# Fitting nanobody loops to a helical face of a HEPN domain

A surface made of helices has most of its backbone hydrogen bonds already satisfied, so a partner must recognize it largely by the shape and chemistry of its side chains. The site considered here, on a bacterial Swt1-like HEPN domain-containing protein, is mostly nonpolar, with a few polar and acidic groups.

Target sequence: MAALYVAFFCLENAVRDLISERLLERKGINWWDECVSPKIKRDVESLKVKEEKNKYHAQRSPALIGYTMFGNLAQIIINNWQEFSDLFPDQAWITSRFNDLEMSRNIIMHTGILPDIEIERIESIVRDWIRQVG

Starting nanobody: QVQLQESGGGLEQPGGSLRLSCATSGVRLLTYELGWYRQAPGKQRELVATFISGFGTDYADFVEGRFTISRDNAKNTVYLQMNGLRPEDTAVYYCHAEVFSLRAGELVNYWGQGTQVTVSS

The two are predicted to dock like this:
């Protein structure tokens, strides 16, 4: 059960890598400041400061995008749609799948159990992603 | 289905260079670690260099800046650039992936067949 958090950690990191690689390539080294909304920047900075004050917690990542969750990641893609539209059929494709992933993560966090139907959904989303990005 | 296939091994002189390649499939989204291990005759398999999800790269101390791990996601290939080769680098080099299996609910280790690197004295 606790091991399923590793799956979402890996999925989030794969999405973070895509976003950072694409935006670095197309917008340059200042892409975080130029492409990420002020709200997401504030949320990420607040979380980073909070984690730095907890001296018994390892930091997640040296990169600011490492503090984002599926909701933030979807918004970054949608807010910069021209840079991602060649990879995905439409914005709804992103929002639908990221909402499903967020719901599955919330089920695990609430219950510690992921039903088979949710595993099948995650596997389908992984397959869809690989087909588009891959 | 995870598949790993190494290439690029061979015979080299001390101080020489080799580039190892690992063609991968099935490792893109749920992979926790992807990289290289080695095993010399009579020794245990040991880490050389690996990508760790969310943390970048990890190198064994004996690498001493001589080897560089890299990847090309478009080609689904991970590389190990080996410079400054020494006789003690002689070993079978294995591509390794640690991938989360949703059905098993755990991380699963996968290994390639290995490629021989020989550094003659």
């Amino acid at each position: 059960m606790a091991a399923l958090y590793v799956a979402f950690f890996c999925l989030e990191n794969a999405v973070r890598d895509l976003i950072s690689e694409r935006l670095l390539e197309r917008k340059g080294i200042n892409w975080w400041d130029e492409c990420v909304s002020p709200k997401i920047k504030r949320d990420v900075e607040s979380l980073k400061v909070k984690e730095e004050k907890n001296k018994y917690h390892a930091q997640r990542s040296p990169a600011l995008i490492g503090y984002t969750m599926f909701g933030n990641l979807a918004q970054i893609i949608i807010n910069n749609w021209q840079e991602f539209s060649d990879l995905f059929p439409d914005q709804a494709w992103i929002t639908s799948r990221f909402n499903d992933l967020e719901m599955s993560r919330n089920i695990i966090m609430h219950t510690g159990i992921l039903p088979d139907i949710e595993i099948e959904r995650i596997e389908s989303i992984v397959r869809d992603w690989i087909r588009q990005v891959g | 289905q995870v598949q790993l296939q190494e290439s690029g091994g061979g015979l080299e002189q001390p101080g020489g260079s080799l580039r190892l390649s690992c063609a991968t499939s099935g490792v893109r989204l749920l992979t926790y670690e992807l990289g290289w291990y080695r095993q010399a005759p009579g020794k245990q398999r040991e880490l050389v260099a690996t990508f760790i999800s969310g943390f970048g790269t990890d190198y064994a101390d004996f690498v001493e800046g001589r080897f560089t791990i890299s990847r090309d996601n478009a080609k689904n290939t991970v590389y190990l650039q080996m410079n400054g080769l020494r006789p003690e680098d002689t070993a079978v080099y294995y591509c390794h992936a640690e991938v989360f299996s949703l059905r098993a609910g755990e991380l699963v280790n996968y290994w390639g067949q290995g490629t021989q690197v020989t550094v003659s004295s």

All structures and effects on binding are computed, not measured. Residues are numbered sequentially along each chain, without an antibody scheme. Every mutation is in the binder, and each variant is compared with the reference, the best design so far.

## 1. Thr31Leu, Phe100Asp and Gly105Ser

In CDR3, Phe100 lies against target Ala3, Leu4, Val6 and Ala7, and Gly105 grazes Ala3. In CDR1, Thr31 grazes target Cys10. For this variant, predicted binding is far worse, and no reliable pose emerges. Burying an aspartate on a nonpolar patch is a plausible cause, although the mutations are not separated.

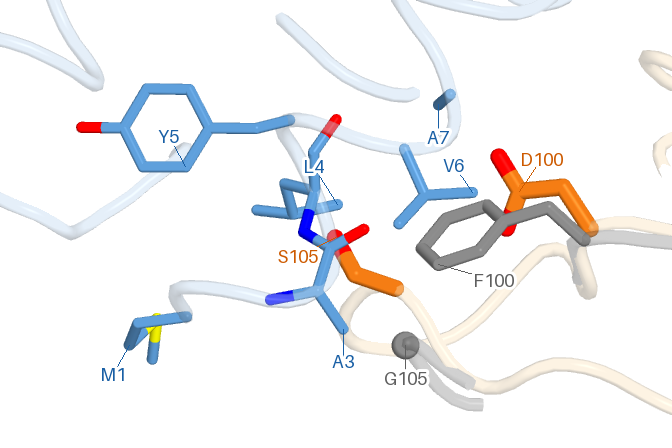
Phe100Asp and Gly105Ser laid onto the earlier pose beside target Met1 and Ala3 through Ala7, with old side chains gray, new ones orange and target residues blue. These views use one predicted model apiece and draw its polar contacts as dashes; the description keeps to bonds found in a majority of the models.

## 2. Ser101Asn and Gly105Gln

Within CDR3, Ser101 has no persistent partner and Gly105 only brushes target Ala3. Following these mutations, the modelled complex shows improved binding, and the variant becomes the reference. Gln105 rests against target Leu4, while Asn101 remains unengaged. The added packing probably explains the gain, though an indirect effect of Asn101 is possible.

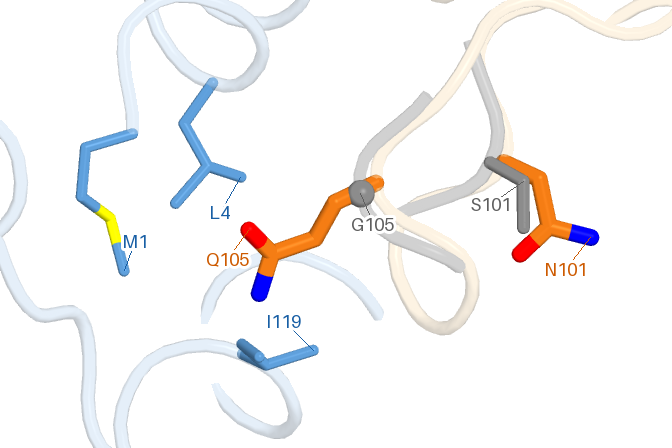
Gly105Gln and Ser101Asn with target Met1, Leu4 and Ile119.

## 3. Leu30Val and Asn101Asp

Leu30 in CDR1 contacts target Ala7 and Leu11, whereas Asn101 makes no lasting contact. The pair leaves the nanobody a much weaker predicted binder, with no dependable placement. Valine may be too short to reach the helix, or the new charge may disturb CDR3.

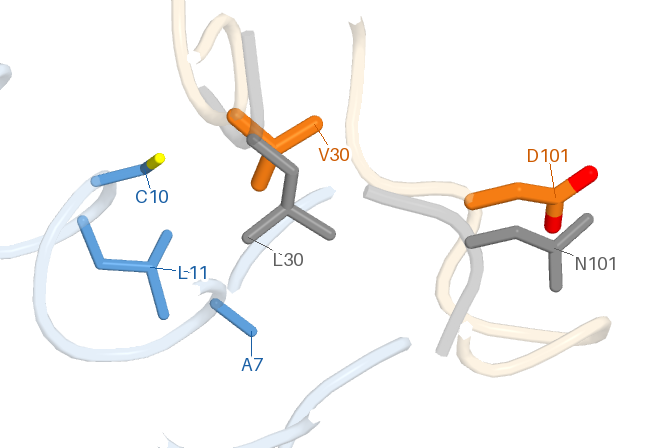
Leu30Val and Asn101Asp with target Ala7, Cys10 and Leu11.

## 4. Phe100Ala

The Phe100 ring covers target Ala3, Leu4, Val6 and Ala7. Were the binder to take on Phe100Ala, the expected result would be an improvement in binding, so the mutation is carried forward. Ala100 touches only target Ala7, and binder Tyr32 now reaches target Val6. Removing the ring may let neighboring residues settle more comfortably against the helix.

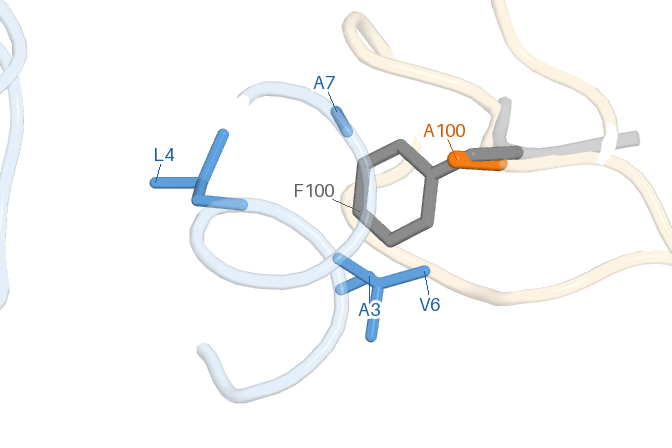
Phe100Ala with target Ala3, Leu4, Val6 and Ala7.

## 5. Tyr32Ser

Tyr32 in CDR1 spans target Val6, Phe9 and Cys10. For the Tyr32Ser variant, the computed interface is far worse, and the binder's position becomes uncertain. Serine presumably cannot replace the broad aromatic surface that shields this nonpolar stretch from water.

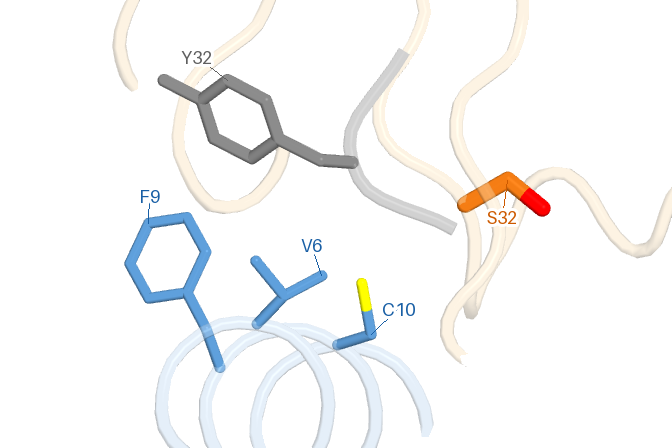
Tyr32Ser with target Val6, Phe9 and Cys10.

## 6. Leu29Ala, Glu33Ala and Ala100Phe

In CDR1, Leu29 sits among target Leu11, Val126, Trp129 and Ile130, while Glu33 has no regular partner. Ala100 meets target Ala7. Following these mutations, the complex shows improved predicted binding, and all three enter the reference.

Ala29 still touches target Ile130 and forms a main-chain hydrogen bond with the backbone of target Leu11. Binder Arg28 gains hydrogen bonds from its backbone to target Trp129 and from its side chain to the backbone of Val133, against which it also rests. Phe100 recovers its former contacts, and Tyr32 loses target Val6. Since alanine was preferred at 100 when tested alone, the gain may come from CDR1 seating more closely, but no single mutation can be credited.

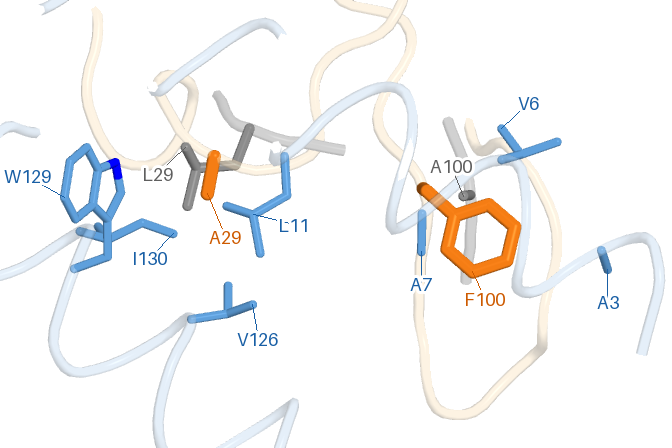
Leu29Ala and Ala100Phe with target Ala3, Val6, Ala7, Leu11, Val126, Trp129 and Ile130.

## 7. Leu30Tyr, Leu102Ile and Leu107Asp

Leu30 now fits against target Ala7, Leu11 and Val126. In CDR3, Leu102 meets target Ile122 and Glu123, and Leu107 meets Val6. Replacing these leucines leaves a much weaker binder in the model, without a credible pose. Crowding by tyrosine, altered branching at 102 and a charge beside target Val6 could each contribute.

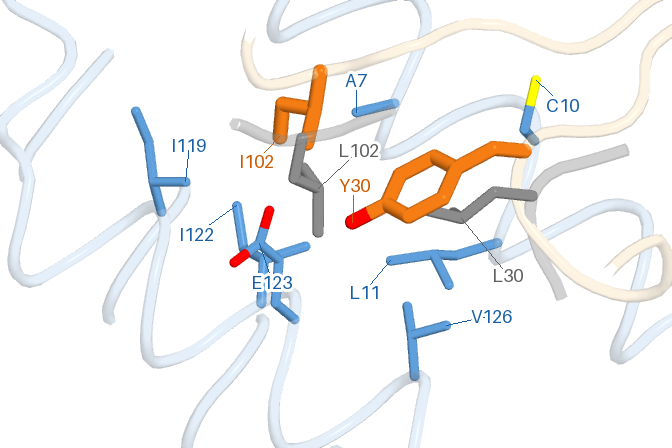
Leu30Tyr and Leu102Ile with target Ala7, Leu11, Ile122, Glu123 and Val126.

## 8. Arg103Thr

Arg103 in CDR3, initially salt-bridged to target Glu123, only skims it in the reference. Were the binder to adopt Arg103Thr, the predicted result would be a large loss of binding. Thr103 hydrogen-bonds to Glu123, but binder Arg28 loses its main-chain bonds to target Trp129 and Gly134. Attraction between opposite charges may matter here, although the local contacts do not explain the change in CDR1.

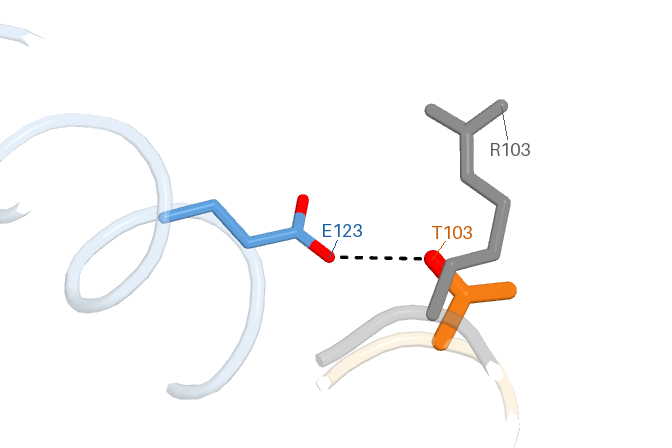
Arg103Thr with target Glu123.

## 9. Ala29Gly and Phe100Leu

Ala29 bonds to the backbone of target Leu11 and touches Ile130, while Phe100 covers the patch around target Val6. For this variant, modelled binding is far worse, with no trustworthy arrangement of the partners. Glycine may loosen CDR1, and leucine may fit the patch poorly. Smaller size at 100 is an insufficient explanation, given the result with alanine.

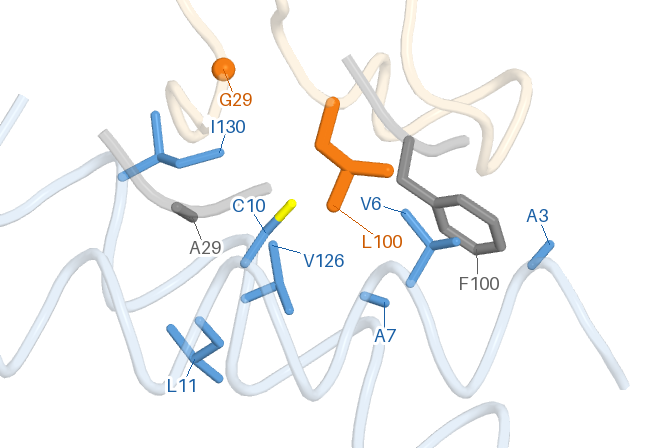
Phe100Leu and Ala29Gly with target Ala3, Val6, Ala7, Leu11 and Ile130.

## 10. Gly26Asn and Leu30Ile

Gly26 in CDR1 lightly touches target Ile130 and Gly134, and Leu30 engages target Ala7, Leu11 and Val126. Following both mutations, the complex shows severely impaired predicted binding. Asn26 has no stable contact, and Ile30 merely grazes target Ala7, Cys10 and Leu11. The backbone bonds from binder Arg28 and Ala29 to target Gly134 and Leu11 disappear. Branching near the backbone at 30, or the loss of glycine's flexibility, may unseat the loop.

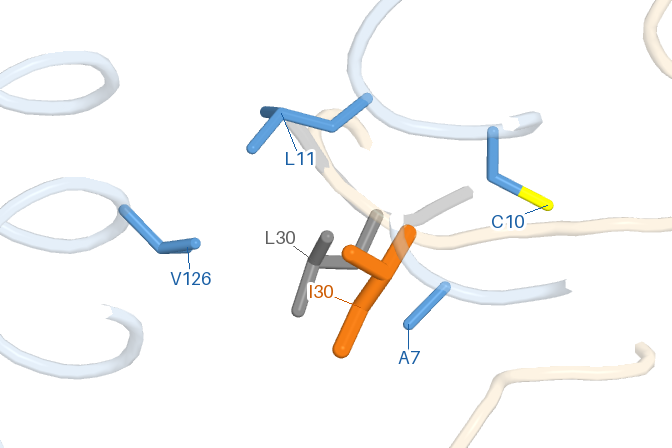
Leu30Ile with target Ala7, Cys10, Leu11 and Val126.

## 11. Ser53Thr, Ala104Arg and Glu106Arg

Ser53 in CDR2 hydrogen-bonds to target Asn13, while Ala104 and Glu106 in CDR3 lack consistent partners. These mutations leave the nanobody a roughly equal predicted binder, and the reference stands. Thr53 trades the hydrogen bond for packing against target Phe9 and Cys10. Neither arginine engages the target, which may explain why the charge change is tolerated.

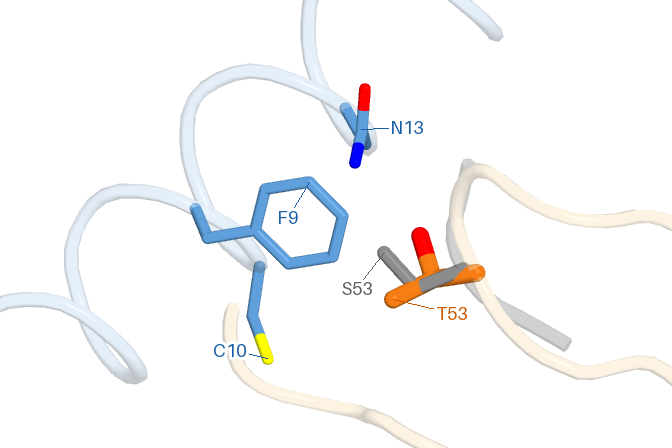
Ser53Thr with target Phe9, Cys10 and Asn13.

## 12. Ser53Thr

Here Ser53, the partner of target Asn13, is mutated alone. Were the binder to take on Ser53Thr, essentially no change in binding would be expected, and serine is retained. Threonine again lies against target Phe9 and Cys10, suggesting that its added methyl group roughly repays the lost hydrogen bond.

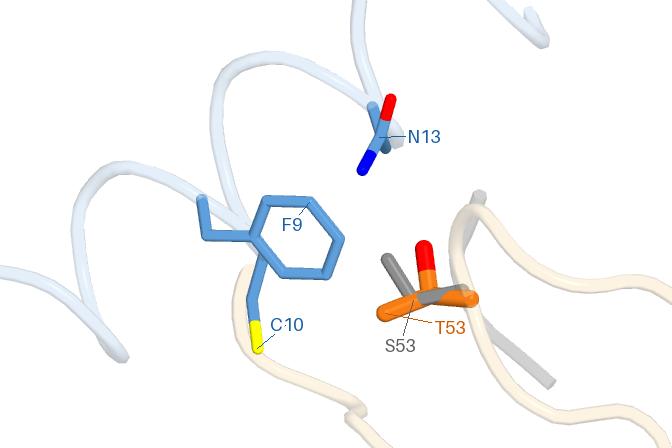
Ser53Thr beside target Phe9, Cys10 and Asn13.

## 13. Ala29Ser and Arg103Val

Ala29 engages target Leu11 and Ile130, and Arg103 just reaches target Glu123. For this variant, computed binding is far worse. Ser29 hydrogen-bonds to target Trp129 and the Gly134 backbone, while binder Arg28 loses its main-chain bonds to those same residues. Val103 brushes target Arg127. Serine may compete with Arg28, but Arg103Thr alone produces the same losses, so removing Arg103 could suffice.

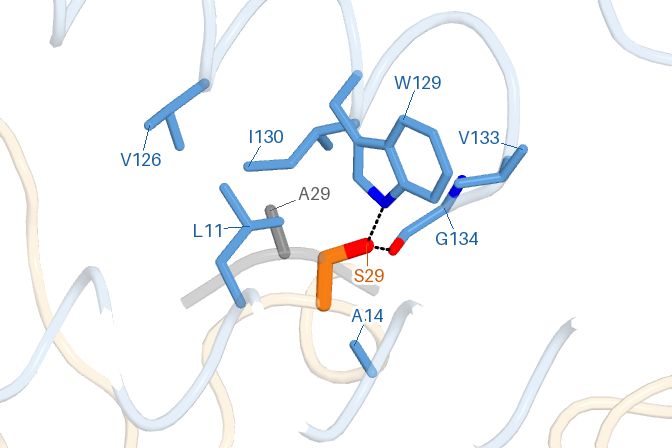
Ala29Ser with target Leu11, Trp129, Ile130, Val133 and Gly134.

## 14. Arg28Phe and Phe100Leu

Arg28 in CDR1 hydrogen-bonds with target Trp129, Val133 and Gly134, and Phe100 covers target Ala3, Leu4, Val6 and Ala7. Following these mutations, the modelled complex shows greatly impaired binding. Phe28 simply rests on target Gly134, and Leu100 keeps only Ala3 and Ala7. Binder Ala29 loses its bond to target Leu11, and Leu107 leaves target Val6. A phenyl ring cannot donate arginine's hydrogen bonds, which probably contributes, though both loops lose contacts.

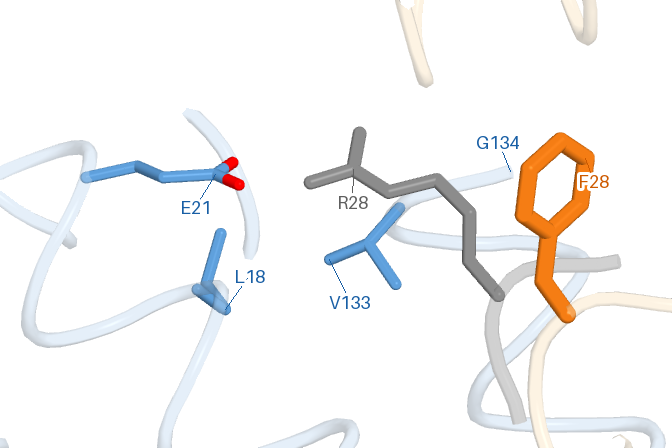
Arg28Phe with target Leu18, Glu21, Val133 and Gly134.

## 15. Glu106Arg

Glu106 in CDR3 makes no sustained contact with the target. Glu106Arg leaves the nanobody about as good a predicted binder as before and is not adopted. The arginine is likewise unengaged, consistent with a position facing solvent.

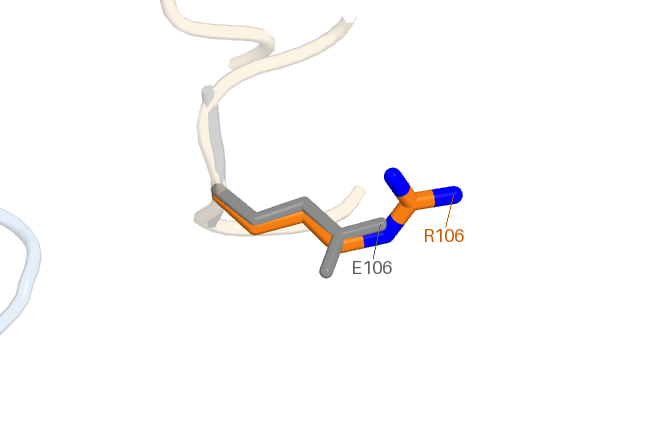
Glu106Arg, with no target residue near enough to be drawn.

## The resulting design

The best design is variant 6, which carries Leu29Ala, Glu33Ala, Ser101Asn and Gly105Gln relative to the start. It is predicted to bind far better than the starting nanobody, with moderate confidence in the interface.

Final sequence: QVQLQESGGGLEQPGGSLRLSCATSGVRALTYALGWYRQAPGKQRELVATFISGFGTDYADFVEGRFTISRDNAKNTVYLQMNGLRPEDTAVYYCHAEVFNLRAQELVNYWGQGTQVTVSS

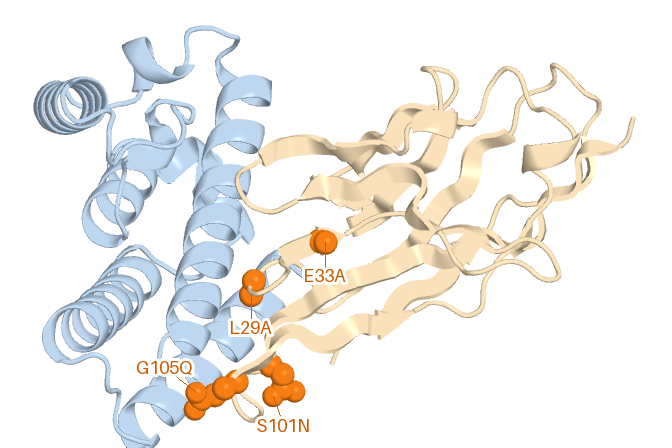
The final complex, with the target pale blue, the binder pale orange and side chains that differ from the start as orange spheres.

## What the target asks of a binder

The predictions favor a closely seated CDR1. Arg28 hydrogen-bonds to the end of the target chain, a small Ala29 accompanies backbone bonding to target Leu11, and Leu30 and an aromatic Tyr32 cover nonpolar helix surface. Serine at 32 is strongly disfavored. So is every variant replacing Arg28, Ala29 or Leu30, although each includes other mutations.

In CDR3, the favored design places Leu102 against target Ile122 and Glu123, Gln105 against Leu4, and Leu107 against Val6. Position 100 accepts phenylalanine or alanine, with alanine ahead in the only direct comparison. Arg103 is best kept despite its slight contact. Aspartate at 100 or 107 and leucine at 100 are best avoided, on evidence from combined mutations only.

Elsewhere, framework Asn73 hydrogen-bonds to target Glu21 in the final model, though its importance is untested. The predictions allow serine or threonine at binder position 53 and either charge at 106.